Designing a small helical binder for the H15 domain of histone H1C

A protein surface rich in lysine and arginine poses an awkward chemical problem. Its charged side chains are long, flexible and comfortable in water, so a partner must repay the cost of restraining them while also fitting the nonpolar groups in between. The target here, the H15 domain of histone H1C from Xenopus laevis, offers such a surface.

Target sequence: SGPSASELIVKSVSASKERGGVSLAALKKALAAGGYDVERNNSRLKLALKALVTKGTLTQVKGSGASGSFKLNK

Starting binder, 71 residues: MAEELAELAISVVKNDGPPDLPEEEYRRRYIALVEEESRGVGYSEEDAREFKRKALEIFPKAYAEYKAENN

The predicted pose of the binder on its target:
Amino acid sequence: SGPSASELIVKSVSASKERGGVSLAALKKALAAGGYDVERNNSRLKLALKALVTKGTLTQVKGSGASGSFKLNK
Amino acid sequence: MAEELAELAISVVKNDGPPDLPEEEYRRRYIALVEEESRGVGYSEEDAREFKRKALEIFPKAYAEYKAENN
Repeated sequence: SGPSASELIVKSVSASKERGGVSLAALKKALAAGGYDVERNNSRLKLALKALVTKGTLTQVKGSGASGSFKLNK
Repeated sequence: MAEELAELAISVVKNDGPPDLPEEEYRRRYIALVEEESRGVGYSEEDAREFKRKALEIFPKAYAEYKAENN
């Protein structure tokens, strides 16, 4: 019924003006500012990010480990 | 890829859900999550079916591990 984590992630990444994409930390901060409980839903966020990258909606930009950034795929 | 997503989905139920769930309730929550994420991400009908199929394939082992951790 309400927006899924995937929908919130896409909205947040789409609104970003960062050239290199949105880091995981920045994404969590943006979602928390909108009222999403990122600490309680950390596992859900990881699932949604992976699903979006796998589908091709997001591209994970080059980085090491969990420090990569995400941007809309083309 | 479906396998990796299924493993992450099991982690969500394991970490974010109540402890000591009966098998039927754990299965229900797990599959509901899989279906919800498929819709939210916008998977095709075929990809959503594959995700659910893989999730059901690994479920018996995941539940056994969950029970072992929760006594």

All structures and changes in binding described here are computed predictions, and none has been confirmed by measurement.

In the starting model, the binder's M1 rests on target T54. Along binder helix 1, E4 forms a salt bridge with target K50, while L5, L8 and V12 cover target S43, R44, L47, K50 and A51. From helix 2, E36 and E37 pair with target R44. Each trial alters the parent sequence, meaning the best design so far, and substitutions always refer to the binder.

Trial 1. What does A9→Y + E36→D do to binding? Prediction: It impairs binding. In the parent, A9 in helix 1 only grazes target L47, and E36 in helix 2 pairs with target R44. The variant cannot be placed reliably on the target. Tyrosine may crowd the interface, or the shorter aspartate may reach less well, but the effects cannot be separated.

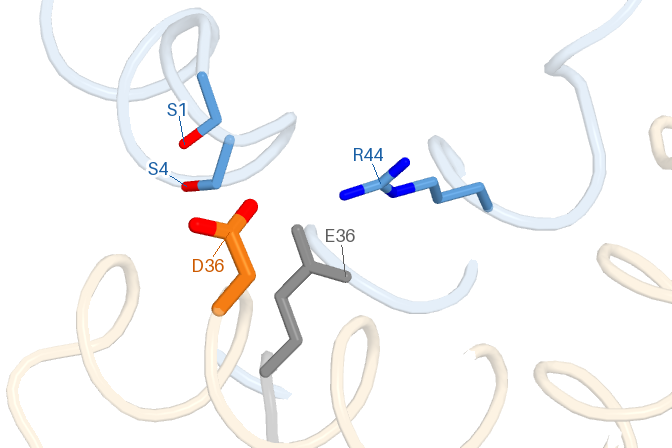
E36→D near target S1, S4 and R44, with the old side chain in gray, the new one in orange and target residues in blue. Throughout, dashed lines are the polar contacts of just the one model drawn; some don't hold up in repeat predictions, and the text doesn't count them.

Trial 2. Does E4→Q + V12→S retain, exceed or fall short of the parent's binding? Prediction: It roughly retains it, and the parent stays. These helix 1 substitutions remove the charge that pairs with target K50 and the nonpolar group lying against target S43, R44 and L47. The new arrangement is uncertain, so contacts do not explain the tolerance.

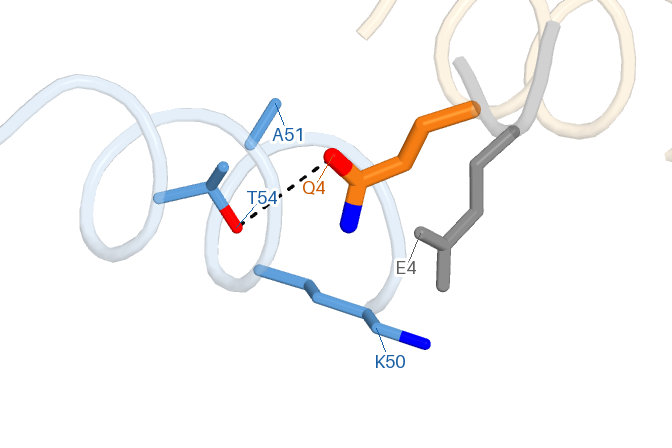
E4→Q with target K50, A51 and T54, the old binder overlaid on the new pose.

Trial 3. What is L33→Y + Y43→Q likely to do to binding? Prediction: Likely diminish it. Binder L33 in helix 2 sits against target R44 and L47, and the loop residue Y43 lies along target K55. No dependable model of the new complex emerges. Extra bulk at the first position or loss of the ring at the second could be responsible.

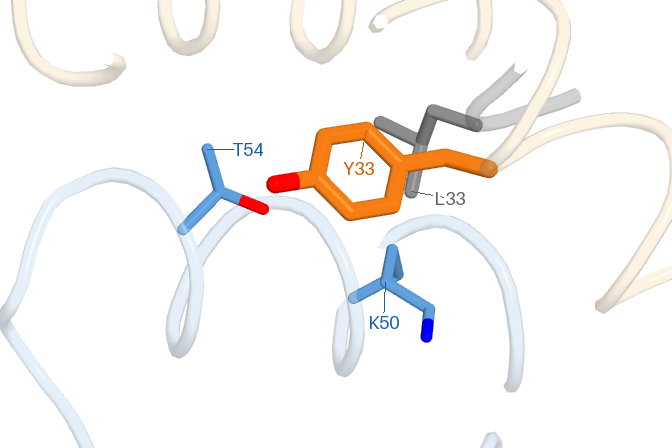
L33→Y with target K50 and T54, the old binder overlaid on the new pose.

Trial 4. What happens when the binder carries V12→W? Prediction: Binding probably deteriorates. The helix 1 valine fits against target S43, R44 and L47, whereas the tryptophan's contacts are unresolved. Since a small serine is tolerated here in trial 2, excess size is a plausible cause.

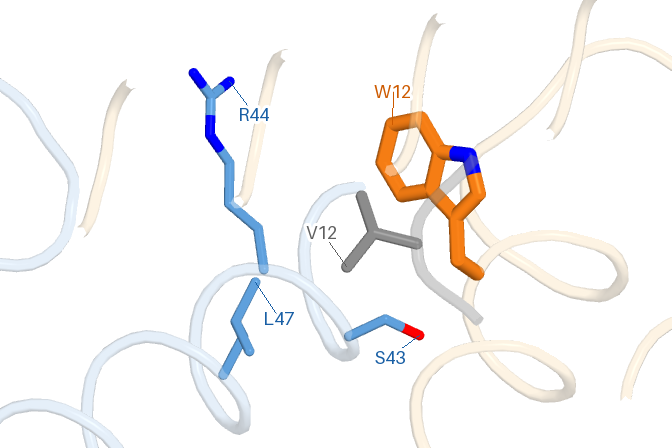
V12→W with target S43, R44 and L47.

Trial 5. How does Y43→E compare with the parent sequence? Prediction: It probably underperforms the parent. An acid might seem a natural partner for target K55, but the variant has no well-defined placement. A ring resting on the lysine's hydrocarbon stem may be worth more than a charge on an exposed loop.

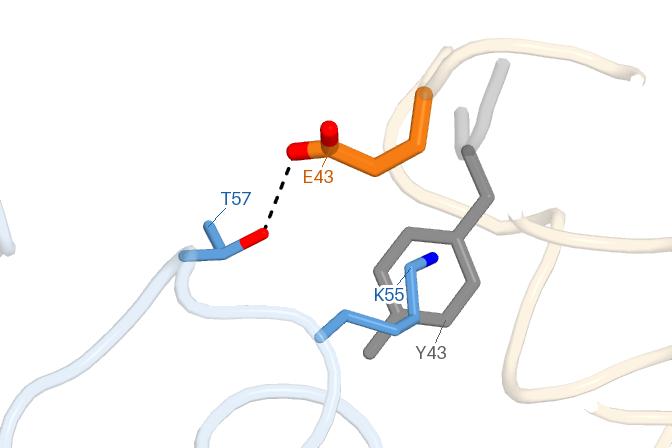
Y43→E with target K55 and T57, the old binder overlaid on the new pose.

Trial 6. How is the thermodynamic favorability of binding affected by E4→Q + E36→W? Prediction: It goes down. The acids that pair with target K50 and R44 both disappear, and no trustworthy new contacts can be read. Less attraction to a basic surface, or the bulk of tryptophan, could account for the decline.

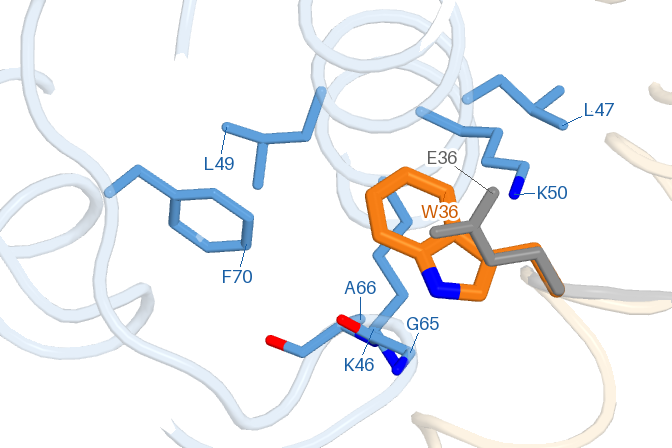
E36→W with target residues including K46, L47, K50 and F70, the old binder overlaid on the new pose.

Trial 7. What does M1→Y do to binding? Prediction: It impairs binding. The binder's first residue touches target T54 in the parent, while the tyrosine variant's position is unclear. Flexible methionine may adapt to this surface more easily than a rigid ring.

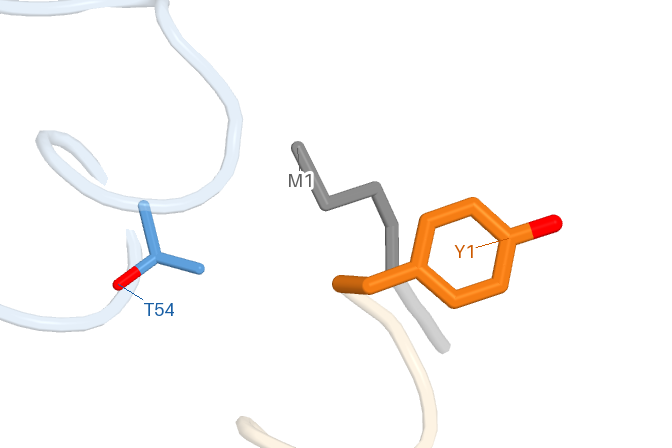
M1→Y with target T54, the old binder overlaid on the new pose.

Trial 8. Does E4→D retain, exceed or fall short of the parent's binding? Prediction: It exceeds it, and the variant becomes the parent sequence. The shorter acid keeps the salt bridge to target K50 and also meets target L47. The binder shifts, bringing M1 onto target L47, K50 and A51, while L5 leaves target K50 and A51, and L8 leaves target L47. The gain may come from this reseating of helix 1 as much as from aspartate itself.

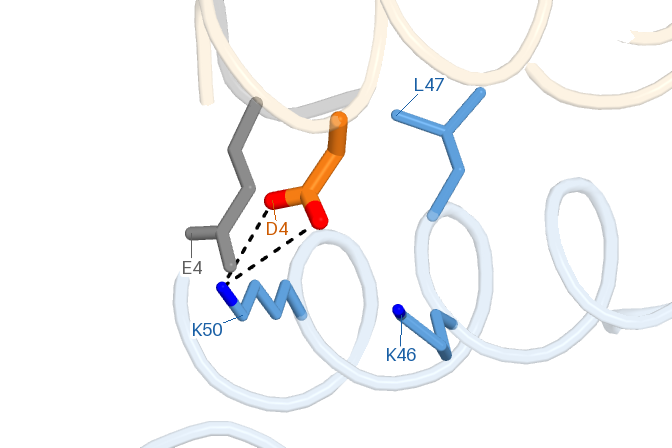
E4→D with target K46, L47 and K50, the old binder overlaid on the new pose.

Trial 9. What is E23→R likely to do to binding? Prediction: Likely diminish it greatly. Binder E23, in helix 2, has no lasting contact with the target, and the variant cannot be positioned with confidence, so contacts offer no explanation. Reversing a negative charge might weaken the overall attraction to this basic domain or disturb the binder's fold.

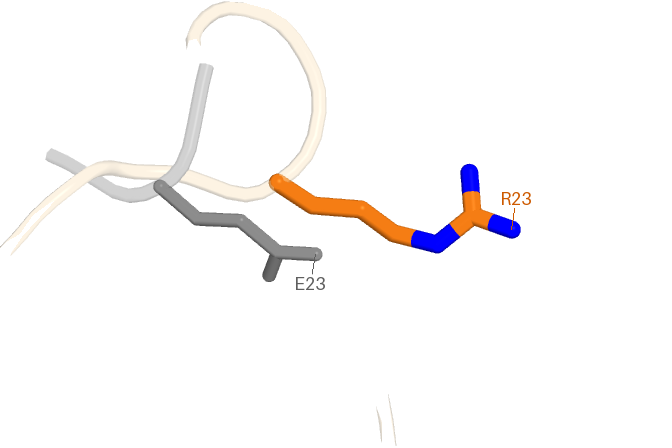
E23→R, with no target residue close enough to draw.

Trial 10. What happens when the binder carries A2→M + D4→E? Prediction: Binding probably improves, and both substitutions are kept. The restored glutamate lies against target L47 and K50 without the aspartate's salt bridge. Position 2, at the start of helix 1, makes no steady contact before or after. This design differs from the starting one only by M2, which suggests that the methionine helps indirectly, although the contacts do not show how.

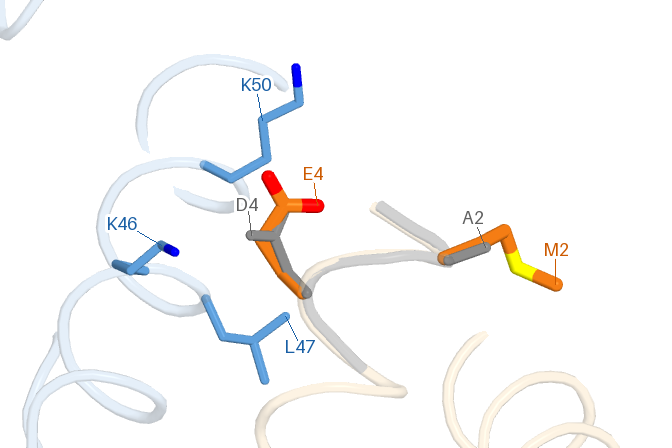
A2→M + D4→E with target K46, L47 and K50.

Trial 11. How does L5→S compare with the parent sequence? Prediction: It probably underperforms by a wide margin. The helix 1 leucine presses against target L47, whereas serine only brushes that region. The binder moves, and M1 loses target L47, K50 and A51. New contacts appear, including a salt bridge from E4 to target K50, but they apparently cannot replace the nonpolar packing.

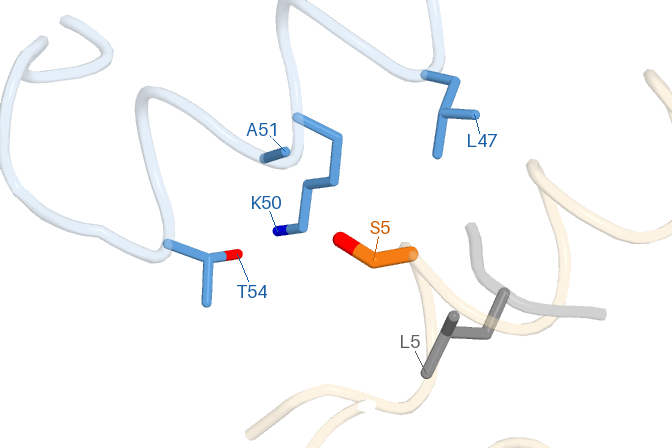
L5→S with target L47, K50, A51 and T54, the old binder overlaid on the new pose.

Trial 12. How is the favorability of binding affected by D16→E + P18→N? Prediction: It goes up, and the pair is carried forward. Neither position 16 in helix 1 nor position 18 in the following loop holds a steady target contact in either model. Nearby binder N15, however, now lies against target R40 and hydrogen-bonds to its backbone. The pair may adjust the end of the helix, though neither substitution can be credited alone.

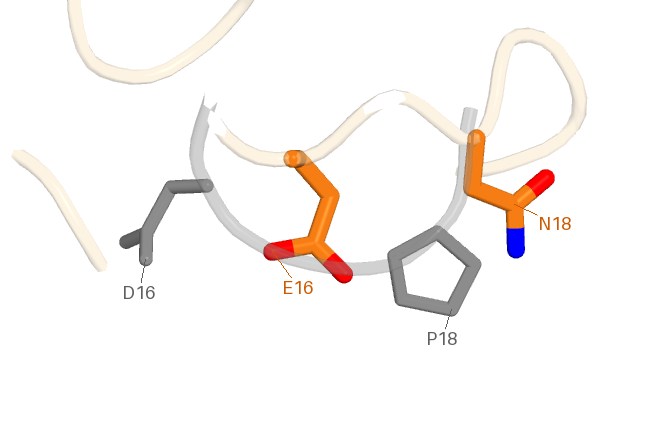
D16→E + P18→N, with no target residue close enough to draw.

Trial 13. What does E4→Q + S11→T do to binding? Prediction: It impairs binding severely. In helix 1, E4 lies against target K46, L47 and K50, while glutamine keeps only K50, with a hydrogen bond. Threonine loses the serine's faint touch on target S43. The binder shifts, with L5 replacing M1 on target K50 and A51. Lost charge or a branched side chain within the helix may drive this. E4→Q is also present in the neutral trial 2, so it cannot simply take the blame.

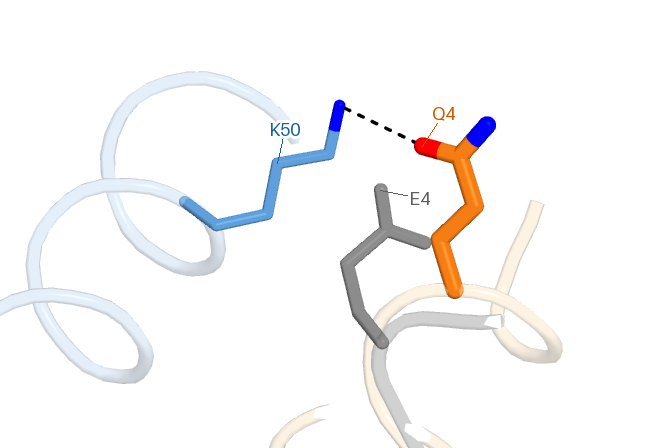
E4→Q with target K50, the old binder overlaid on the new pose.

Trial 14. Does E36→N retain, exceed or fall short of the parent's binding? Prediction: It slightly exceeds it, and N36 joins the parent sequence. This helix 2 position gives up its salt bridge with target R44, stays against target S4 and gains a hydrogen bond to the backbone of target G2. Binder E37 also settles against target S4, and binder R39 pairs with target E7. These gains seem just to outweigh the loss, perhaps because E37 still pairs with target R44.

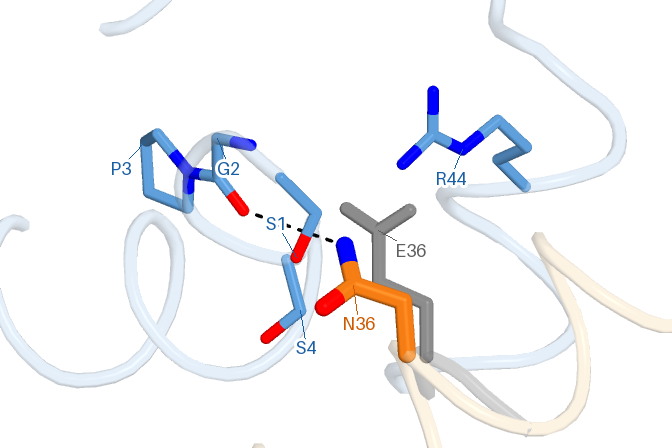
E36→N with target S1, G2, P3, S4 and R44.

Trial 15. What is L8→Q likely to do to binding? Prediction: Likely diminish it sharply. The helix 1 leucine rests on target S43 and R44. Glutamine instead hydrogen-bonds to the backbone of target S43 and lies against K46, L47 and K50. The binder shifts, and M1 retreats from target L47, K50 and A51 to T54. The added hydrogen bond appears poor compensation for the altered packing.

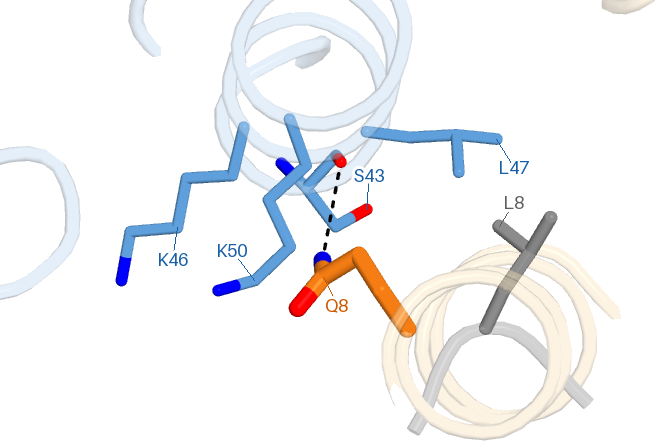
L8→Q with target S43, K46, L47 and K50, the old binder overlaid on the new pose.

The best design overall comes from trial 14. It carries A2→M + D16→E + P18→N + E36→N and is predicted to bind far better than the starting binder, with a confidently modelled interface.

Final sequence: MMEELAELAISVVKNEGNPDLPEEEYRRRYIALVENESRGVGYSEEDAREFKRKALEIFPKAYAEYKAENN

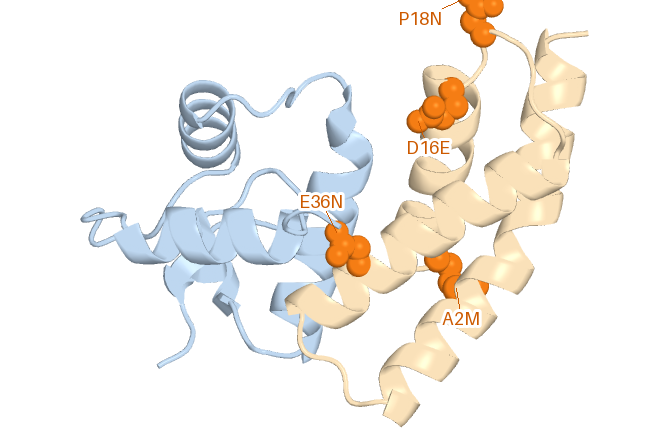
The whole final complex, with the target in pale blue, the binder in pale orange and side chains that differ from the start as orange spheres.

The predictions favor a binder that lays aliphatic side chains along the target helix running from R40 to K55. Binder M1 covers target L47, K50 and A51, L5 meets target L47, and L8 rests on target S43 and R44. Every improved design has M1 seated this way. Binder L33, V41, Y43 and F51 extend the packing, although of these only Y43 is tested alone. Methionine at position 2 also seems useful despite having no steady contact.

Around this packing, the models favor acids and amides. Binder position 4 accepts aspartate or glutamate beside target K50. In the final model, binder E7 pairs with target K46, N15 and E16 engage target R40, N36 reaches the backbone of target G2, and E37 ties together target A5, S6 and R44. The basic binder residue R39 has an acidic partner in target E7.

The predictions argue against polar replacements for binder L5 or L8, large rings at positions 1 or 12, an acid in place of Y43, and charge reversal at position 23, even though it lies away from the interface. A new salt bridge or hydrogen bond is not expected to rescue a design that loses its nonpolar fit around target L47.